User: I have a nanobody designed against a DUF1508 domain-containing protein from Hyphomicrobiales.

Target: MKKYPDDPGPEPRYRWRETWPNEGHEDYRAWDGDRSFGRIMLEVTGTMRTKWRWSISHIDGVKQTILPHNGWADYPRVAAAKVEDTYEQIAALNGLPINQPPRKP

Starting design: EVQLVESGGGVVQPGGSLRLSCAASGFTISSYFMYWYRQAAGIERELIAFISKNGGANYVDSVKGRFTISRDNSENTMYLQMNSLRAEDTGLYYCARLAQLRDGDLVRPALNWHWGQGTLVTVSS

Modelled complex:
């Protein structure tokens, strides 16, 4: 019996949900509690087709930011990691709390 | 239970052709983006092609013009027709689908894949 292969890229630290459920897109948004902070989508046209585009969403309370706010990656988890890493750096730079669900002791 | 089973791999000479199949069960293939990946020894899997819900095909540049992805919805099966095979096409070929996001009692990270077991393609002179 063959083993399932490991998924490419690091395991996400935040929740990712379909942006447009049932709309025929590979398009996902990242959430930290009620804050949506980024997005990944599979490019289906143009010169970047077959790549996963990642982007940072508007975040309330940001006075200073970290660039770039978008780019491409070969795998969805790699694209997601760019979003999550950038988000955490922006939050730290601006003293914004990370609103992840409470953890039990 | 989502299952994907690849078949059709084998040994061919450069310039040869193979047709891979991906038989799906537990879901309807036309309701999802379906993907072909391959993995050569010592490197990470690479995407080679995908077919959208409406049947639109996309290919990475290295296989465009040589490979054709298609599906037969009545057989719930996706295909990869590989022509003009080269030594660099050697590898384990997987079909794949992104898993749906889960919440609540299921502790699964988002952006998981359902993978098949793979079918081996060897292109040797």
């Amino acid at each position: 019996m063959k083993k399932y292969p490991d998924d490419p890229g690091p395991e996400p630290r935040y929740r990712w949900r379909e942006t447009w459920p049932n709309e025929g897109h590979e398009d996902y948004r990242a959430w930290d509690g009620d804050r949506s902070f980024g997005r990944i989508m599979l490019e289906v046209t143009g010169t970047m087709r077959t790549k996963w585009r990642w982007s940072i969403s508007h975040i309330d309370g940001v006075k200073q930011t970290i660039l770039p706010h978008n780019g491409w990656a070969d795998y969805p988890r790699v694209a997601a990691a760019k979003v999550e890493d950038t988000y955490e750096q922006i939050a730290a730079l601006n003293g914004l709390p990370i609103n992840q669900p409470p953890r039990k002791p | 239970e989502v299952q994907l089973v690849e078949s059709g791999g084998g040994v061919v000479q450069p310039g040869g052709s193979l047709r891979l199949s991906c038989a799906a069960s537990g879901f309807t293939i036309s309701s999802y983006f379906m993907y072909w990946y391959r993995q050569a020894a010592g490197i990470e899997r690479e995407l080679i092609a995908f077919i959208s819900k409406n049947g639109g095909a996309n290919y990475v540049d290295s296989v465009k013009g040589r490979f054709t992805i298609s599906r037969d919805n009545s057989e719930n099966t996706m295909y990869l027709q590989m022509n003009s095979l080269r030594a660099e096409d050697t590898g384990l070929y997987y079909c794949a689908r992104l898993a749906q996001l889960r919440d609540g009692d299921l502790v699964r990270p988002a952006l998981n894949w359902h993978w098949g077991q793979g079918t081996l393609v060897t292109v040797s002179s």

How does the binder sit?

Reply: All structures and binding effects here are predicted by computation, not measured. Numbering runs sequentially along each chain, without an antibody scheme.

The binder's F33 and Y35 in CDR1 and F50 in CDR2 gather around target L42. In CDR3, L98 and L111 meet a hydrophobic patch formed by target W16, Y28, I40 and W52. Binder W113 and nearby framework residues lie against target P5, D7, Y75 and P76.

User: What about Y35I with K53R? Y35 hydrogen-bonds to target E26 and touches L42, while K53 in CDR2 rests on target G24.

Reply: The pair is a large predicted loss, so the starting design stays. No reliable binding arrangement emerges. Isoleucine cannot supply tyrosine's hydrogen bond, which may matter, but either substitution could be responsible.

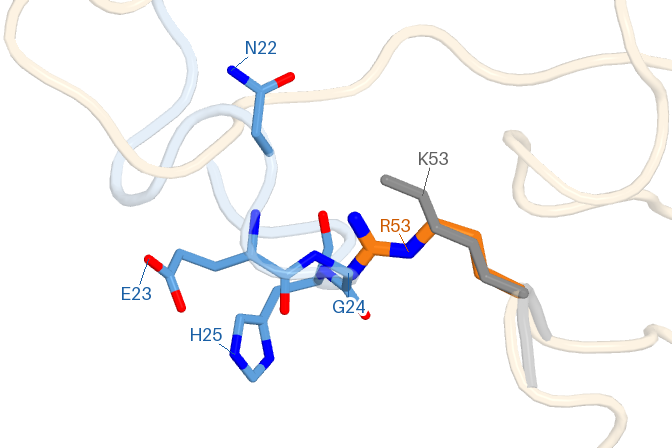
K53R overlaid on the earlier pose near target E23, G24 and H25, with the old side chain gray, the new orange and target residues blue. Only one of the repeated predictions is pictured each time, with dashes for its possible hydrogen bonds; the discussion ignores those that don't recur across predictions.

User: And F33E with Y59D? F33 covers target H25, E26, L42 and V44; Y59 in CDR2 only grazes target R49 and T50.

Reply: The calculation strongly disfavors this design and cannot place it with confidence. Plausibly, glutamate removes a hydrophobic cover while bringing negative charge near target E26, though Y59D may contribute.

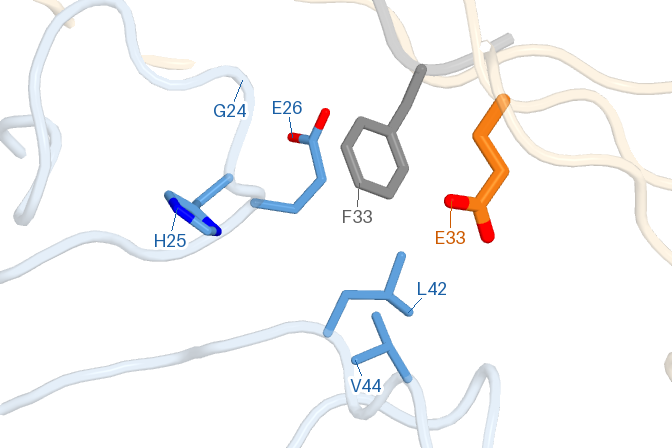
F33E beside target H25, E26, L42 and V44.

User: What does F50A do alone? The ring lies against target L42, V44 and T50.

Reply: It is predicted to be highly deleterious, leaving no convincing bound pose. Alanine's methyl group is probably far too small to cover this largely nonpolar surface.

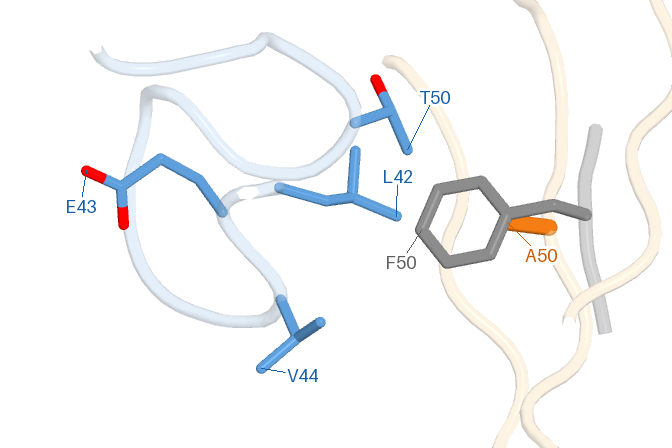
F50A with target L42, V44 and T50.

User: How about N58Y? This CDR2 asparagine skims target V44, R49 and T50.

Reply: It is predicted to be neutral and is not kept. Tyrosine settles against target V44, but extra packing at this edge apparently adds little.

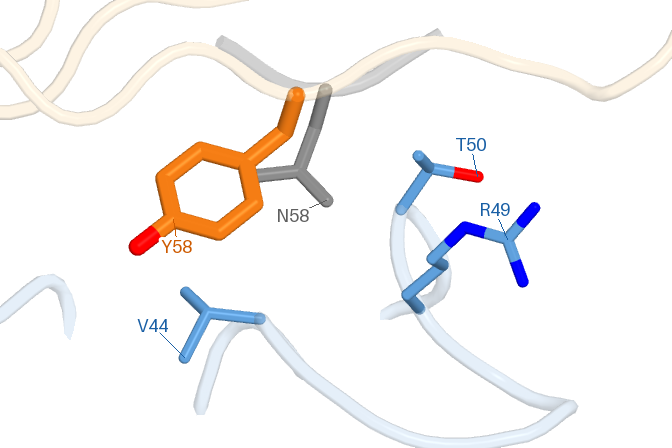
N58Y near target V44, R49 and T50.

User: Suppose Y35D joins F50L. Both rings touch target L42, and Y35 also bonds to target E26.

Reply: That gives a much poorer predicted binder, with no dependable pose. Aspartate might repel target E26, and leucine lacks phenylalanine's broad face; their effects cannot be separated here.

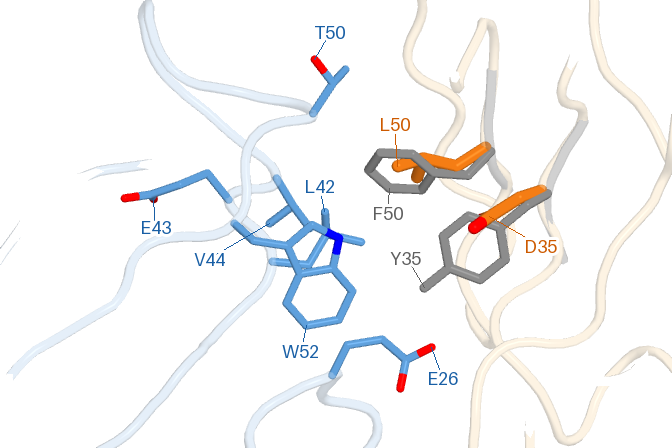
F50L and Y35D overlaid on the earlier pose, with target E26, L42, V44 and T50.

User: What of F50R with L111V? F50 covers the patch around target V44, and L111 nestles among target W16, Y28 and I40.

Reply: The predicted loss is large, and the binder's placement becomes uncertain. Arginine would put charge on a nonpolar surface, and valine may fall short of leucine's partners. The start remains the best design so far.

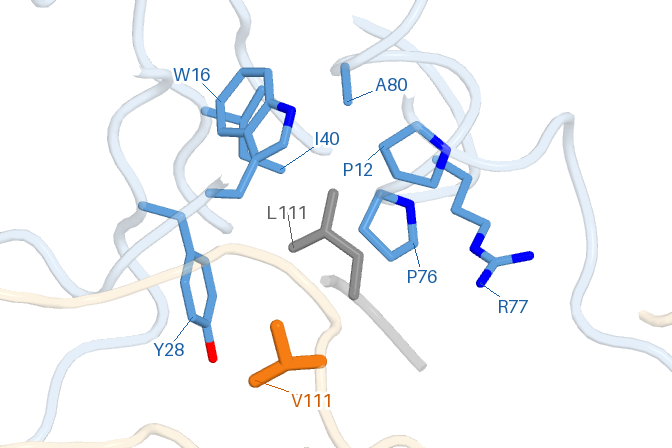
L111V overlaid on the earlier pose, among target W16, Y28 and I40.

User: And Y59G with L101F? Y59 brushes target R49 and T50, while L101 in CDR3 contacts target W16 and R17.

Reply: The modelled interface improves, and both substitutions carry forward. The G59 backbone hydrogen-bonds to target R49, and binder N58 now bonds to target R49 and the V44 backbone. F101 rests on target W16. Glycine may let CDR2 settle closer, although neither change can take sole credit.

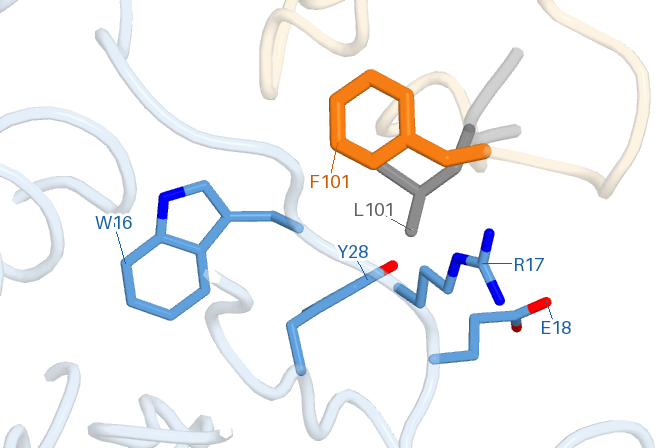
L101F beside target W16, R17, E18 and Y28.

User: What if F101P then replaces that ring on target W16?

Reply: It is predicted to be beneficial and gives the best design so far. Proline hardly reaches target W16, and binder R45 loses contacts. However, binder K53 bonds to the target E23 backbone, Q100 bonds to target Y28, and R108 meets target Y4. Proline may shape CDR3 in a way that outweighs direct packing.

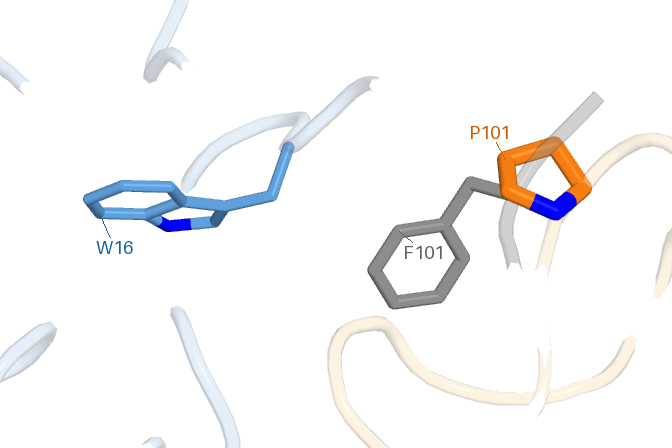
F101P next to target W16.

User: How does R102T fare? This CDR3 arginine forms a salt bridge with target E18 and a hydrogen bond with N22.

Reply: The calculation disfavors it, so arginine stays. Threonine makes no lasting target contact, and binder R108 and P109 lose their packing on target Y4. A long, positive side chain probably helps anchor the loop.

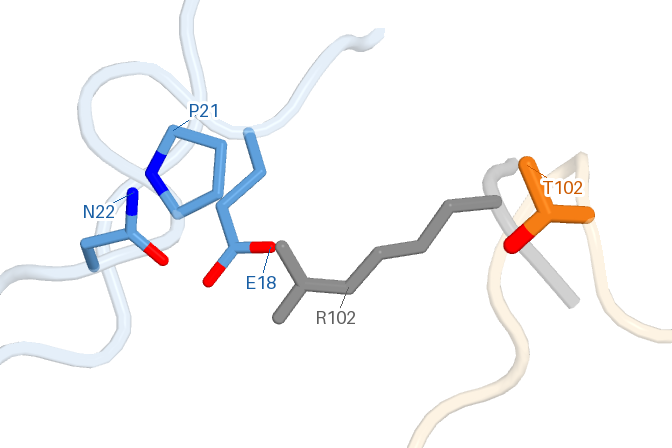
R102T with target E18, P21 and N22.

User: What about K53Q with L98V? K53 bonds to the target E23 backbone, and L98 sits against target Y28 and W52.

Reply: Together they are predicted to be strongly deleterious and are dropped. No trustworthy pose remains to explain why. Valine may be too short for those aromatic partners, but K53Q could also matter.

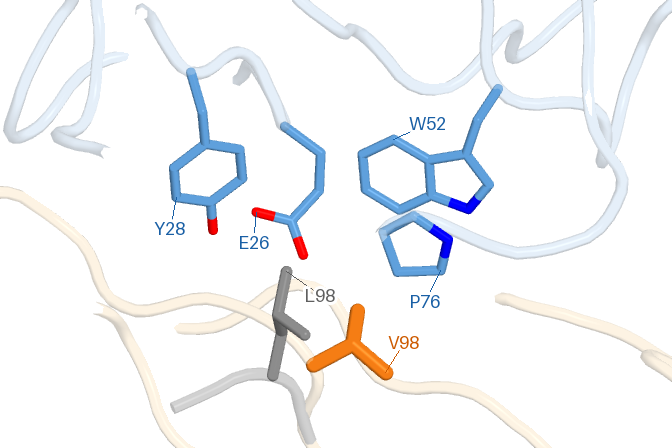
L98V overlaid on the earlier pose, near target Y28 and W52.

User: And L98I with R102D, changing that same leucine and the arginine paired with target E18?

Reply: The modelled interface deteriorates sharply, so neither is kept. I98 retains target W52 but loses Y28, while D102 finds no steady partner. Isoleucine's earlier branching may fit poorly, and aspartate may be repelled by target E18.

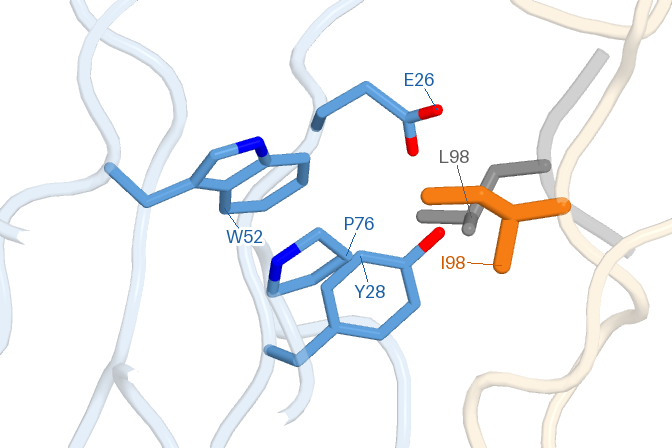
L98I among target E26, Y28, W52 and P76.

User: How about N58A with N112T? N58 bonds to target R49 and the V44 backbone; N112 in CDR3 bonds to target D7.

Reply: This is a predicted gain and becomes the best design so far. T112 hydrogen-bonds to target R77 instead, while A58 only brushes its former partners. The bonds from binder N58 appear dispensable, and the new bond may help, but the substitutions are not tested separately.

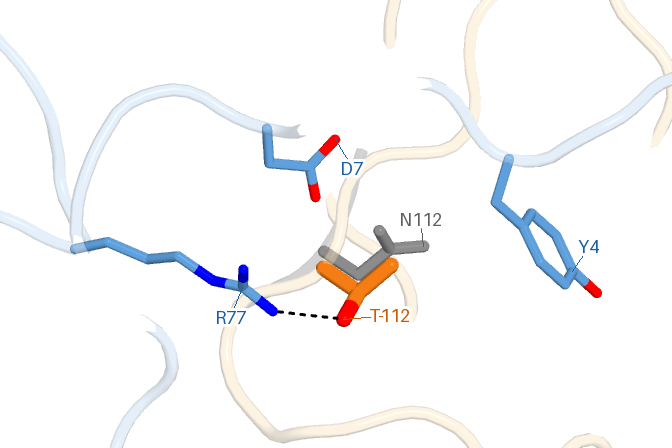
N112T near target Y4, D7 and R77.

User: What follows from T112A with W113Y? T112 bonds to target R77, and its neighbor W113 lies against target D7 and P76.

Reply: The result is a far poorer predicted binder, which is set aside. A112 loses the hydrogen bond. Y113 keeps its backbone bond to target D7 and its contact with P76, but no longer packs against D7. Losing threonine's hydroxyl, tryptophan's larger ring or both could explain it.

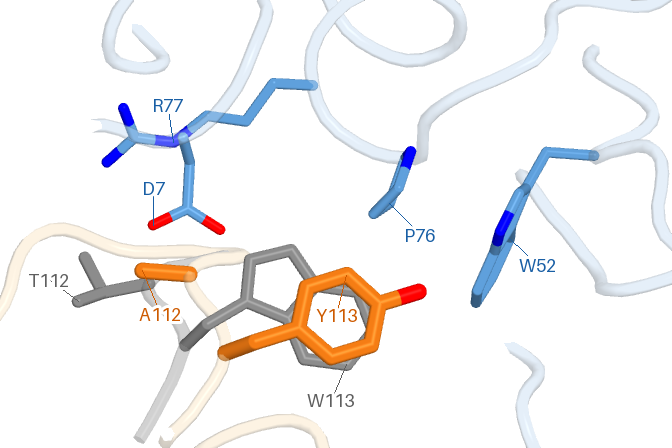
W113Y and T112A with target D7, P76 and R77.

User: And F50Y with R102D? F50 still covers target L42, V44 and T50, and R102 pairs with target E18.

Reply: The combination is a predicted loss and is not retained. Y50 preserves the packing and adds a bond to the target R49 backbone, but the salt bridge disappears, as does binder G59's bond to target R49. R102D is the likelier cause, given R102T, though tyrosine's own effect is unresolved.

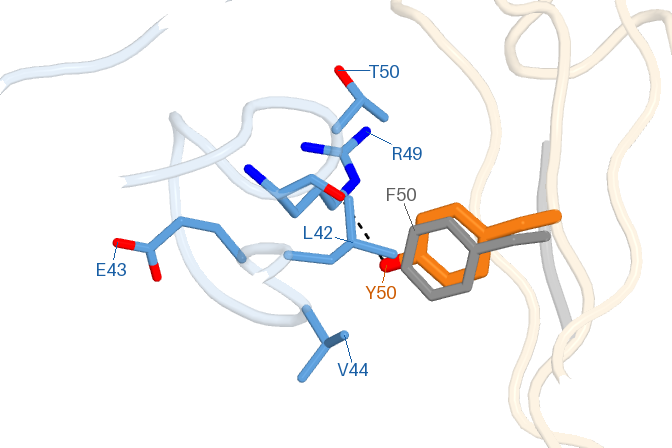
F50Y beside target L42, V44, R49 and T50.

User: What does K53Y do? The lysine currently bonds to the backbone of target P21 and E23.

Reply: Predicted binding is essentially unchanged, and lysine stays. Tyrosine leans on target G24 and H25, so packing seems to compensate for the lost hydrogen bonds.

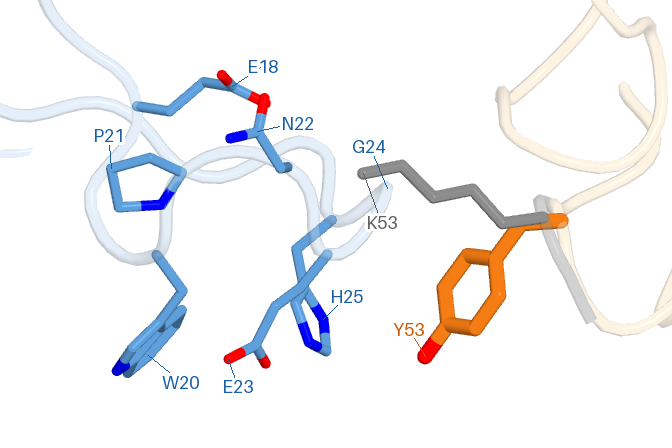
K53Y near target P21, E23, G24 and H25.

User: How about F33L with D105N? F33 now spans target G24, H25, E26, L42 and V44; D105 in CDR3 has no stable target contact.

Reply: The pair is heavily disfavored by the calculation and is dropped. L33 reaches only target E26 and L42, while N105 remains unengaged. Losing the ring's coverage is the more plausible explanation.

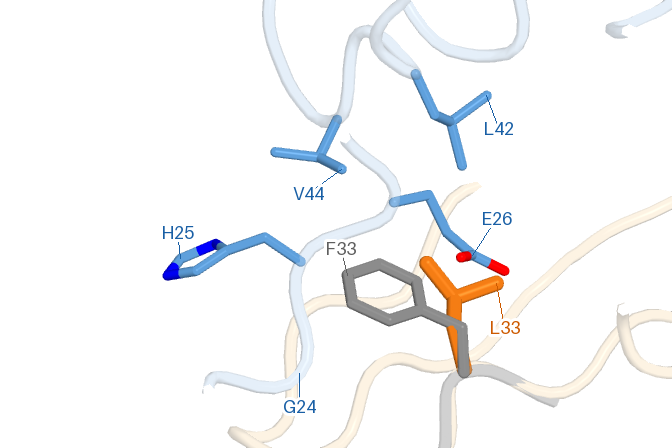
F33L with target G24, H25, E26, L42 and V44.

User: Which design is best overall, and what does this target want?

Reply: The best carries N58A, Y59G, L101P and N112T. It is a far better predicted binder than the start, with a confidently modelled interface.

Final design: EVQLVESGGGVVQPGGSLRLSCAASGFTISSYFMYWYRQAAGIERELIAFISKNGGAAGVDSVKGRFTISRDNSENTMYLQMNSLRAEDTGLYYCARLAQPRDGDLVRPALTWHWGQGTLVTVSS

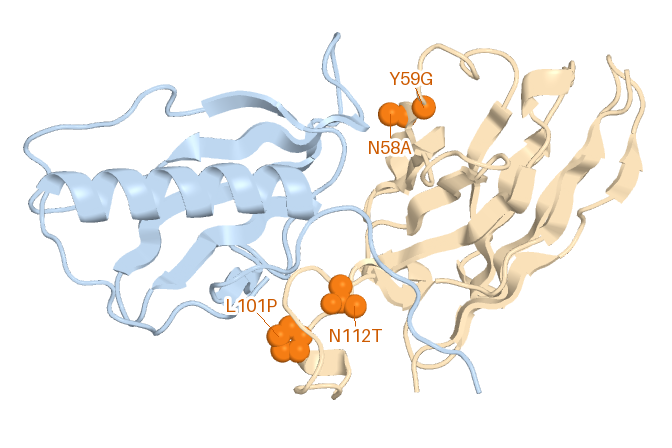
The final complex, with the target pale blue, the binder pale orange and side chains differing from the start as orange spheres.

The predictions favor aromatic rings at binder positions 33, 35 and 50 around target L42, with Y35 bonding to target E26. They favor leucines at 98 and 111 against the patch around target Y28, arginine at 102 for target E18, threonine at 112 for target R77, and tryptophan at 113 over target D7 and P76. Single substitutions support F50 and R102; the others rest on paired changes.

Proline is favored at binder position 101, small residues suit 58 and 59 in the combinations tried, and 53 accepts lysine or tyrosine. The predictions argue against shrinking or charging the central hydrophobic residues, putting beta-branched residues in place of those leucines, or removing the positive charge opposite target E18.